The target is Plasmid stabilization system, from Cyanobacteriota.

Target sequence: MNYRLIIKDRATQDLRLLANYILVNGNSDVAVKFLNAAEMTFVQLQKTPGMGKVTQLVVSSLGKIRQWRIKDFQDYLIFYRIEDTTVEILRVFHGARDIADVLSELDEEL

Starting nanobody, numbered sequentially along the chain: DVQLVESGGGLVQPGGSLRLSCAASGRPIVLYEMGWFRQAPGKEREFVVAIYPDGSTFDAVSLEGRFTISRDNAKNTVYLQINSLRPEDTAVYYCASKFLSLGGSGFTPGGIEYWGQGTLVTVSS

Structure prediction before any mutation:
Amino acid sequence: MNYRLIIKDRATQDLRLLANYILVNGNSDVAVKFLNAAEMTFVQLQKTPGMGKVTQLVVSSLGKIRQWRIKDFQDYLIFYRIEDTTVEILRVFHGARDIADVLSELDEEL
Amino acid sequence: DVQLVESGGGLVQPGGSLRLSCAASGRPIVLYEMGWFRQAPGKEREFVVAIYPDGSTFDAVSLEGRFTISRDNAKNTVYLQINSLRPEDTAVYYCASKFLSLGGSGFTPGGIEYWGQGTLVTVSS
């Protein structure tokens, strides 16, 4: 099945801030690898969107929110959902954050 | 914000070569997809070539490899080398940037975040 991939503006902003943080505190090679890995992982989710773990949120009005780690950058989580035939990338976070707090603010992405 | 300023346009002979520059300010271009479009009089803006953060490039097949993009991250500048110039290459050339390539959207006018003001290339004797 062919899914359409949409990266929501907030997820793009998340990636911009994360990549810039890596660039400033590390080097451009790592920052570029991070962005490439994120995009490759998005393409994999587009092909097989059901592979991500359904989040164990206490309350969600958004249906099933799924999570998946960025390839080779396992401290970073992608949060996404499947709407009809579309895979929507909602947020990208460093995995130490409180997931429930993060997702409670998803009004802007949806 | 990113500002893009093109330079290097002008009048050239058929068969000649020209190098355009695009100086960027505001953000480091190494994290951006950078590229060139052109617009001939009375025509829509068309894709020429792009360079991705990893350094890989992609060009329009119809241009037969005559257009080469390169990047100098230390100078925050992108270049377009145009070889074997033809009269049909006469156009305003625009530098363009966007942060992320997504889901087969590609480097398209509708997806571009920042545009330069353009530099005119005229190919005639």

All structures and binding outcomes described here are computed, not measured.

## Mutant 1

With p.Pro53Ser in CDR2 and p.Ser101Asp in CDR3, predicted binding is reduced relative to the starting nanobody, which remains the reference. Binder Pro53 rests against target Val32, and the Ser101 backbone hydrogen-bonds to target Glu39. The mutant cannot be placed reliably on the target. Lost nonpolar contact or repulsion between Asp101 and Glu39 could be responsible.

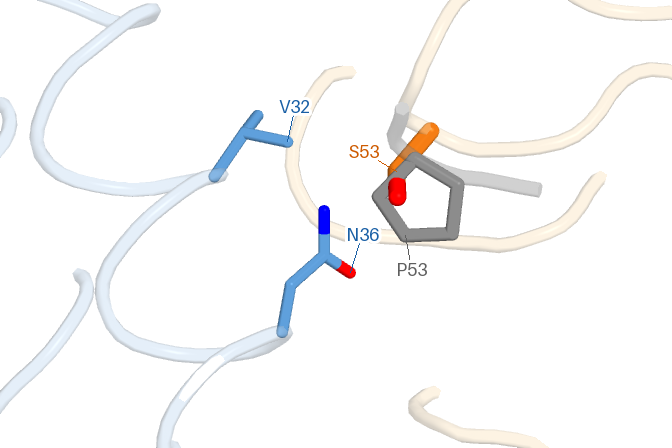
The p.Pro53Ser change near target Val32 and Asn36, with the old side chain gray, the new one orange and target residues blue. Here and below, any dashes link polar atoms that lie close in one sampled model; some don't hold up in repeat predictions, and the text doesn't count them.

## Mutant 2

Combining p.Pro28Val and p.Tyr32Arg in CDR1 gives a mutant that underperforms in silico. In the reference, Pro28 lies against target Leu23 and Tyr32 hydrogen-bonds to target Arg16. The mutant's position is uncertain. Valine may loosen a loop that proline restrains, or the new arginine may repel Arg16.

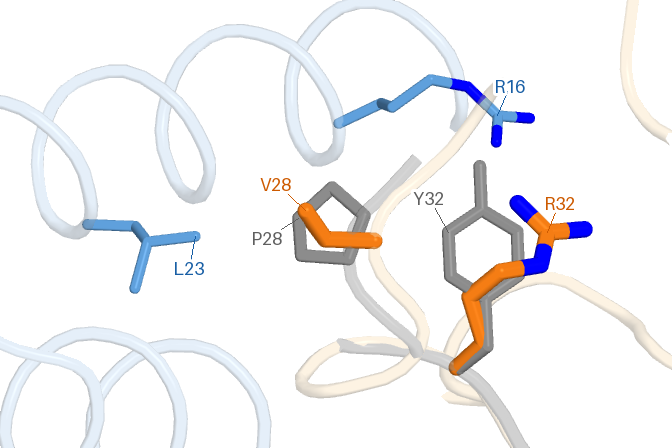
The p.Pro28Val and p.Tyr32Arg changes, overlaid on the earlier pose, with target Arg16 and Leu23.

## Mutant 3

Predicted binding is reduced by p.Asp54Phe in CDR2 together with p.Phe99Asn in CDR3. Binder Asp54 only grazes target Val32 and Asn36, whereas Phe99 nestles among target Thr12, Leu15, Arg16 and Leu35. No dependable binding geometry emerges. A small amide seems ill suited to that largely nonpolar patch, although added bulk at position 54 may also contribute.

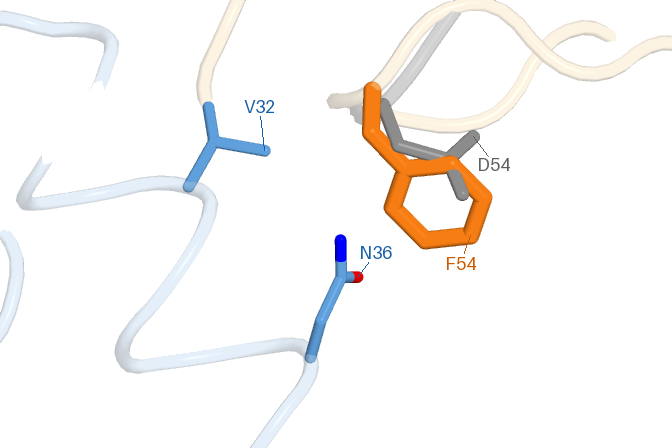
The p.Asp54Phe change, overlaid on the earlier pose, beside target Val32 and Asn36.

## Mutant 4

The mutant carrying p.Pro53Leu in CDR2 and p.Phe99Asp in CDR3 underperforms in silico. Its placement is unresolved, so neither the proline's contact with target Val32 nor the phenylalanine's with target Leu15 and Leu35 has a clear successor. Leucine stays nonpolar but alters the loop's shape, while aspartate would bring charge to a hydrophobic surface.

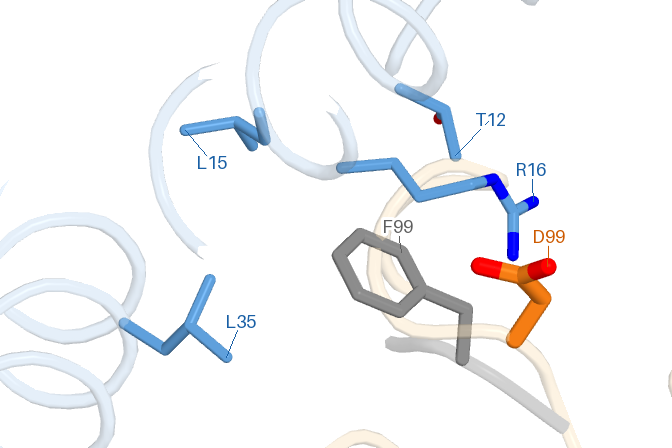
The p.Phe99Asp change, overlaid on the earlier pose, with target Thr12, Leu15, Arg16 and Leu35.

## Mutant 5

The single CDR2 change p.Asp54Ser improves predicted binding, and this mutant becomes the reference. Serine brushes target Val32 and Asn36 just as aspartate does, so the contacts do not explain the gain. A small, neutral side chain may be easier to accommodate at the interface edge than a carboxylate.

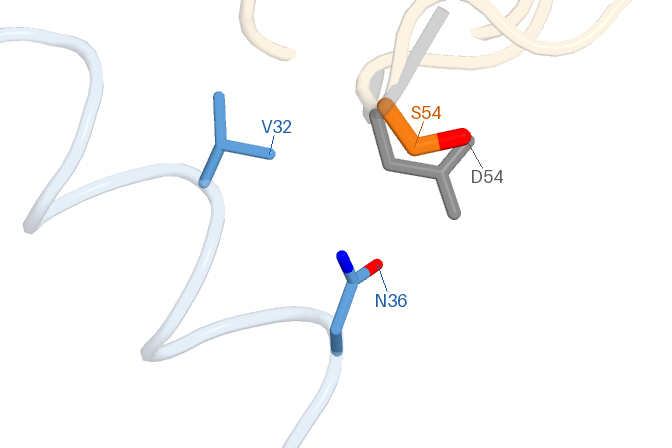
The p.Asp54Ser change beside target Val32 and Asn36.

## Mutant 6

With p.Val30His in CDR1 and p.Ser101Glu in CDR3, predicted binding is sharply reduced. Reference Val30 touches target Leu23 and Ser28, and Ser101 makes its backbone hydrogen bond to target Glu39. The mutant has no well-defined pose. Histidine may be too polar for valine's place, and an acid near Glu39 is again a plausible liability.

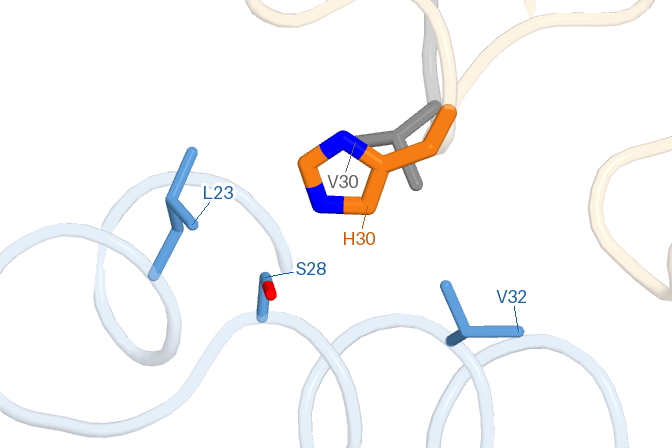
The p.Val30His change with target Leu23, Ser28 and Val32.

## Mutant 7

Predicted binding is essentially unchanged by p.Tyr32Leu in CDR1, and the reference keeps its tyrosine. Leucine cannot reproduce the hydrogen bond to target Arg16 and makes no lasting contact of its own. That bond therefore appears dispensable, perhaps because binder Glu113 also engages Arg16 through a salt bridge.

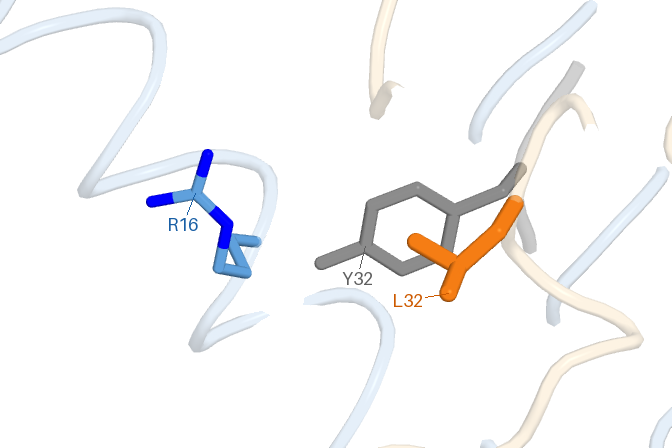
The p.Tyr32Leu change near target Arg16.

## Mutant 8

On its own, p.Phe99Trp in CDR3 underperforms in silico. Phenylalanine fits among target Thr12, Leu15, Arg16 and Leu35, but with tryptophan the complex is no longer modelled convincingly. Aromatic character is evidently not enough, and the larger double ring may not match the available space.

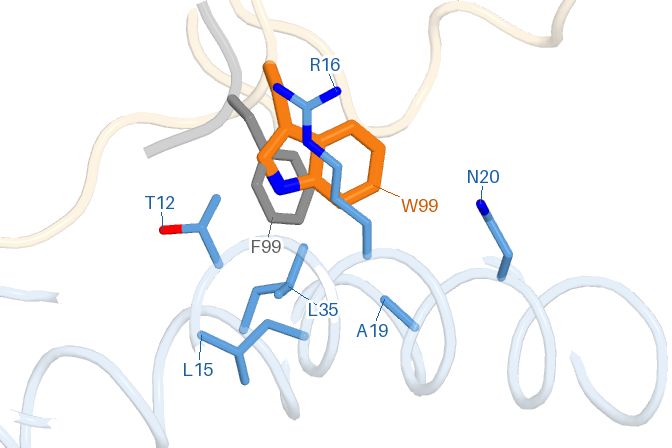
The p.Phe99Trp change among target Thr12, Leu15, Arg16 and Leu35.

## Mutant 9

A large reduction in predicted binding follows p.Leu31Asp in CDR1 plus p.Phe99Ile in CDR3. Binder Leu31 covers target Ala19, Leu23 and Leu35, sharing the last with Phe99. The mutant finds no reliable position. Burying aspartate there would be costly, and branched isoleucine may not replace a flat ring, but the effects are not separated.

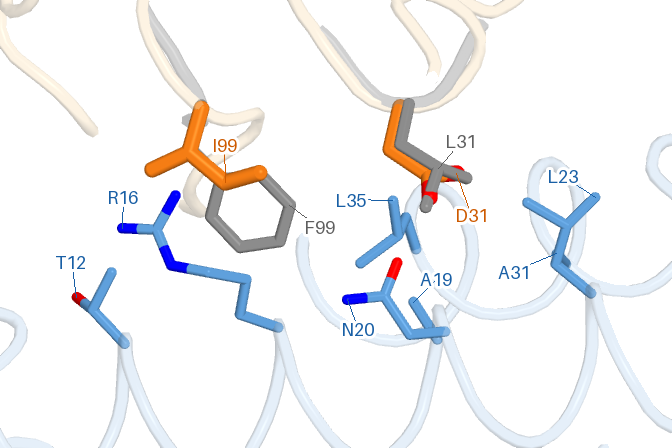
The p.Leu31Asp and p.Phe99Ile changes, overlaid on the earlier pose, with target residues including Arg16, Ala19, Leu23 and Leu35.

## Mutant 10

Pairing p.Pro28Arg in CDR1 with p.Leu100Phe in CDR3 reduces predicted binding. The reference sets Pro28 against target Leu23 and Leu100 against target Glu39, while the mutant's arrangement is uncertain. A flexible, charged arginine may be a poor partner for Leu23, or phenylalanine may crowd the CDR3 contact.

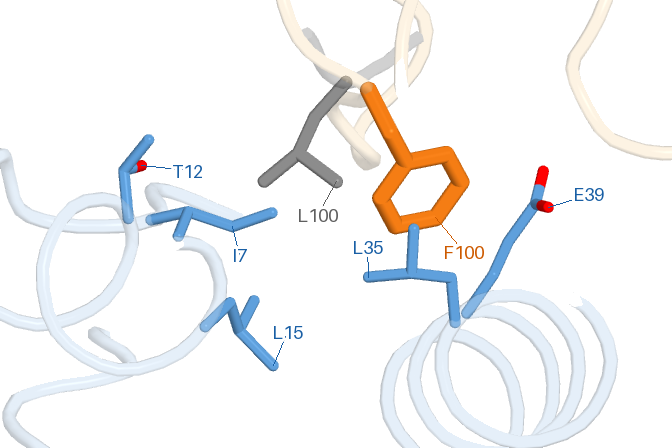
The p.Leu100Phe change with target Ile7, Thr12, Leu15, Leu35 and Glu39.

## Mutant 11

The combination of p.Leu31Asn in CDR1 and p.Ser54Leu in CDR2 underperforms by a wide margin in silico. It replaces the leucine covering target Ala19, Leu23 and Leu35 and the serine skimming target Val32 and Asn36, and no trustworthy pose results. As in mutant 9, polarity at binder position 31 is a likely problem, though bulk at 54 cannot be excluded.

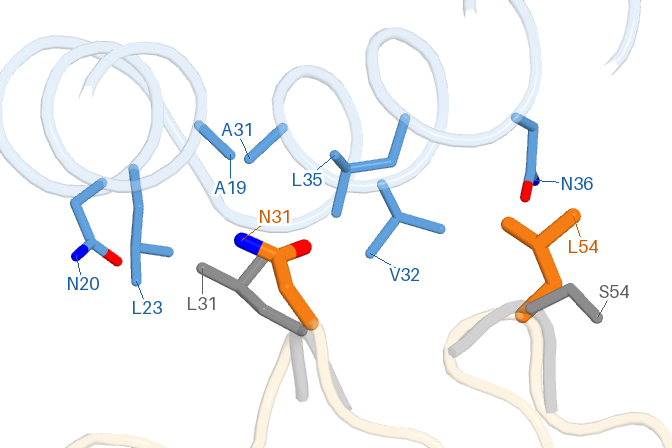
The p.Leu31Asn and p.Ser54Leu changes, overlaid on the earlier pose, with target residues including Ala19, Leu23, Val32, Leu35 and Asn36.

## Mutant 12

Tested alone, p.Phe99Asp in CDR3 greatly reduces predicted binding. The ring that contacts target Thr12, Leu15, Arg16 and Leu35 is gone, and the nanobody has no settled placement. Although aspartate could in principle pair with Arg16, this site appears to need phenylalanine's nonpolar surface and shape more than a complementary charge.

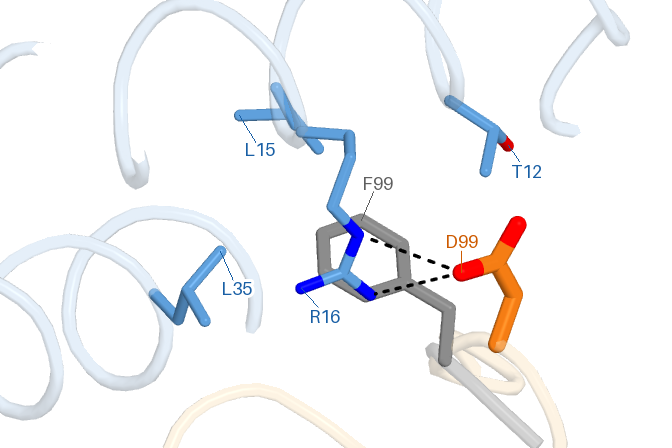
The p.Phe99Asp change among target Thr12, Leu15, Arg16 and Leu35.

## Mutant 13

With p.Val30Ile and p.Glu33Thr, both in CDR1, the mutant far outperforms the reference in silico and replaces it. Ile30 meets target Val32, whereas valine touches target Leu23 and Ser28. Thr33 makes no persistent contact but removes an acid close to target Glu39, and binder Leu102 gains a backbone hydrogen bond to that glutamate. Better hydrophobic fit and relief of repulsion are both plausible, and neither change is tested alone.

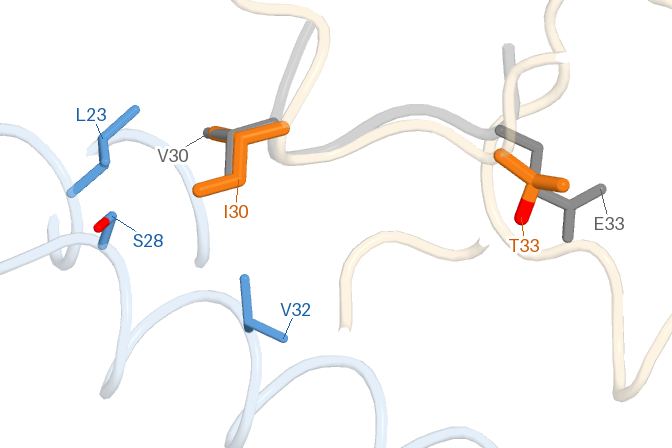
The p.Val30Ile and p.Glu33Thr changes with target Leu23, Ser28 and Val32.

## Mutant 14

Predicted binding drops steeply with p.Leu31Phe in CDR1 and p.Phe99Leu in CDR3. In the reference, Leu31 contacts target Ala19 and Leu23, Phe99 contacts target Thr12, Leu15 and Arg16, and both reach target Leu35. Exchanging them preserves overall hydrophobicity yet leaves the pose undetermined, suggesting that shape matters at one or both sites.

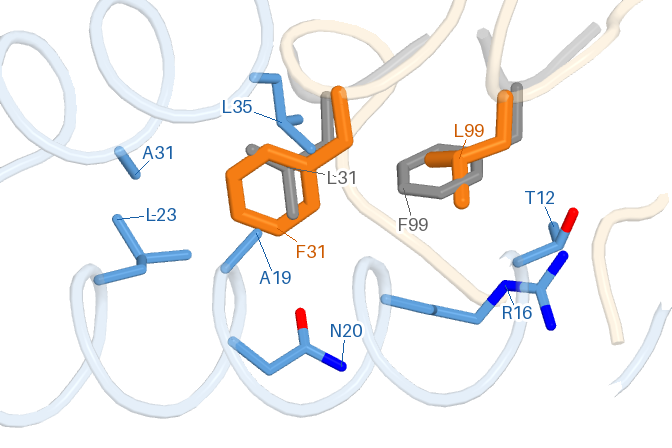
The p.Leu31Phe and p.Phe99Leu changes with target residues including Thr12, Arg16, Ala19, Leu23 and Leu35.

## Mutant 15

The CDR3 pair p.Lys98Arg and p.Ser101Pro underperforms in silico. Neither lysine nor arginine at position 98 consistently reaches the target. Pro101 leans on target Glu39 but, lacking an amide hydrogen, does not keep serine's backbone hydrogen bond. Binder Leu102 also loses its contact with target Ile7, which suggests a shifted loop.

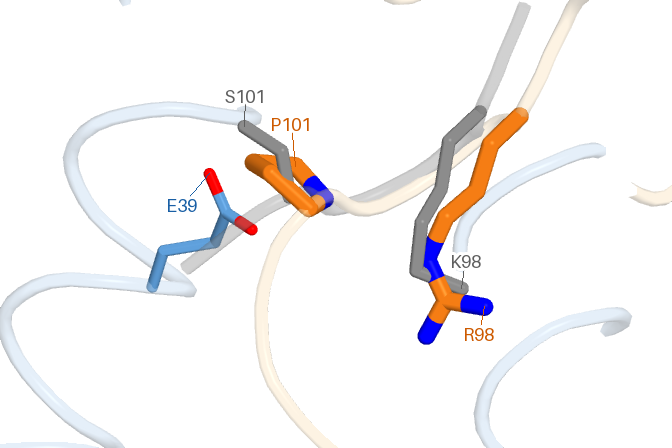
The p.Ser101Pro and p.Lys98Arg changes with target Glu39.

## Mutant 16

Together, p.Tyr52Leu in CDR2 and p.Gly104Arg in CDR3 improve predicted binding, and both pass into the reference. Neither position holds a stable contact with the target before or after, so the contacts leave this gain unexplained. An indirect effect on loop conformation or overall charge is possible.

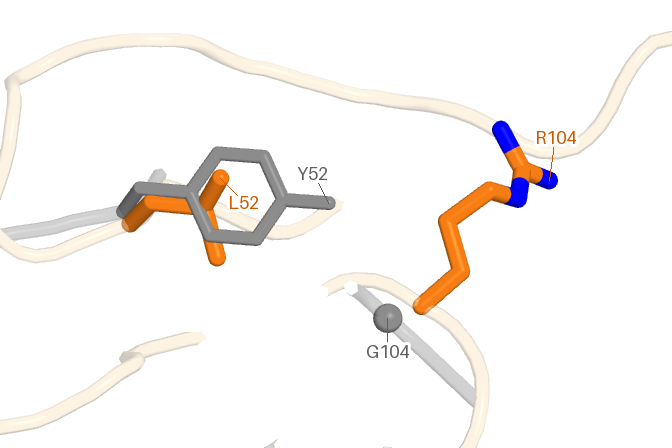
The p.Tyr52Leu and p.Gly104Arg changes, with no target residue close enough to be drawn.

## Mutant 17

With p.Ile30Gln in CDR1 and p.Leu100Lys in CDR3, predicted binding is strongly reduced. Reference Ile30 sits against target Val32, and Leu100 by now touches target Thr12, Leu15 and Glu39. The mutant cannot be positioned with confidence. Both changes put polar groups at hydrophobic contacts, a cost that any attraction between lysine and Glu39 apparently fails to offset.

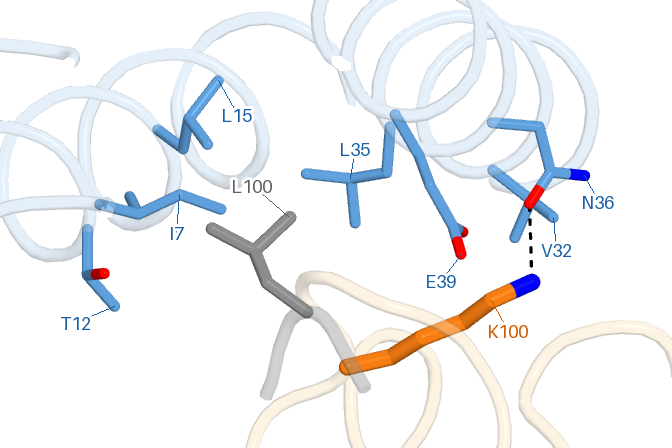
The p.Leu100Lys change with target residues including Ile7, Thr12, Leu15 and Glu39.

## Final design and target preferences

Mutant 16 is the best design overall and far outperforms the starting nanobody in silico, with a confidently modelled interface. It carries p.Val30Ile, p.Glu33Thr, p.Tyr52Leu, p.Asp54Ser and p.Gly104Arg.

Final sequence: DVQLVESGGGLVQPGGSLRLSCAASGRPIILYTMGWFRQAPGKEREFVVAILPSGSTFDAVSLEGRFTISRDNAKNTVYLQINSLRPEDTAVYYCASKFLSLGRSGFTPGGIEYWGQGTLVTVSS

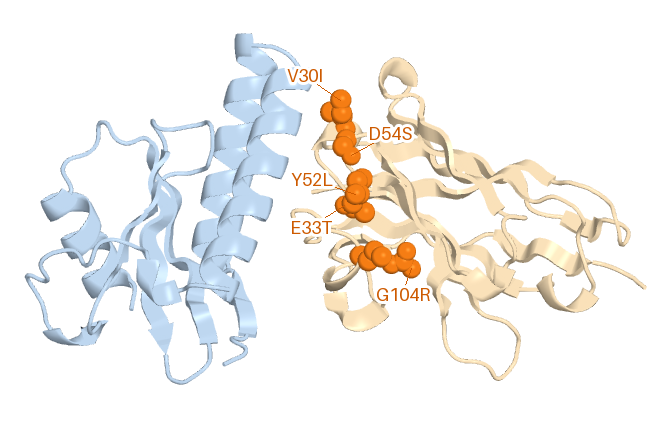
The whole final complex, with the target pale blue, the binder pale orange and side chains that differ from the start as orange spheres.

The predictions favor closely fitted nonpolar side chains across the target's helical face. Binder Phe99 occupies the patch formed by target Thr12, Leu15, Arg16 and Leu35, and neither tryptophan nor aspartate substitutes for it. Beside it, binder Leu31 covers target Ala19, Leu23 and Leu35. Binder Pro28 meets target Leu23, while Ile30 and Pro53 meet target Val32. The evidence for keeping these four comes from paired changes and is less direct.

Around target Glu39, the models favor binder leucines at 100 and 102 and backbone hydrogen bonds from 101 and 102. Leu102 also reaches the target's strand residues Leu5 and Ile7. Target Arg16 forms a salt bridge with binder Glu113, touches binder Arg27 despite their like charges, and makes an apparently optional hydrogen bond with binder Tyr32.

At the periphery, the predictions prefer small, neutral serine to aspartate at binder position 54. Binder Leu52 and Arg104 are favored as a pair, without evident contacts. The results argue against replacing Phe99, placing polar residues at binder positions 30, 31 or 100, keeping or adding acids near target Glu39, and putting proline at binder position 101, although all but the first rest on paired changes.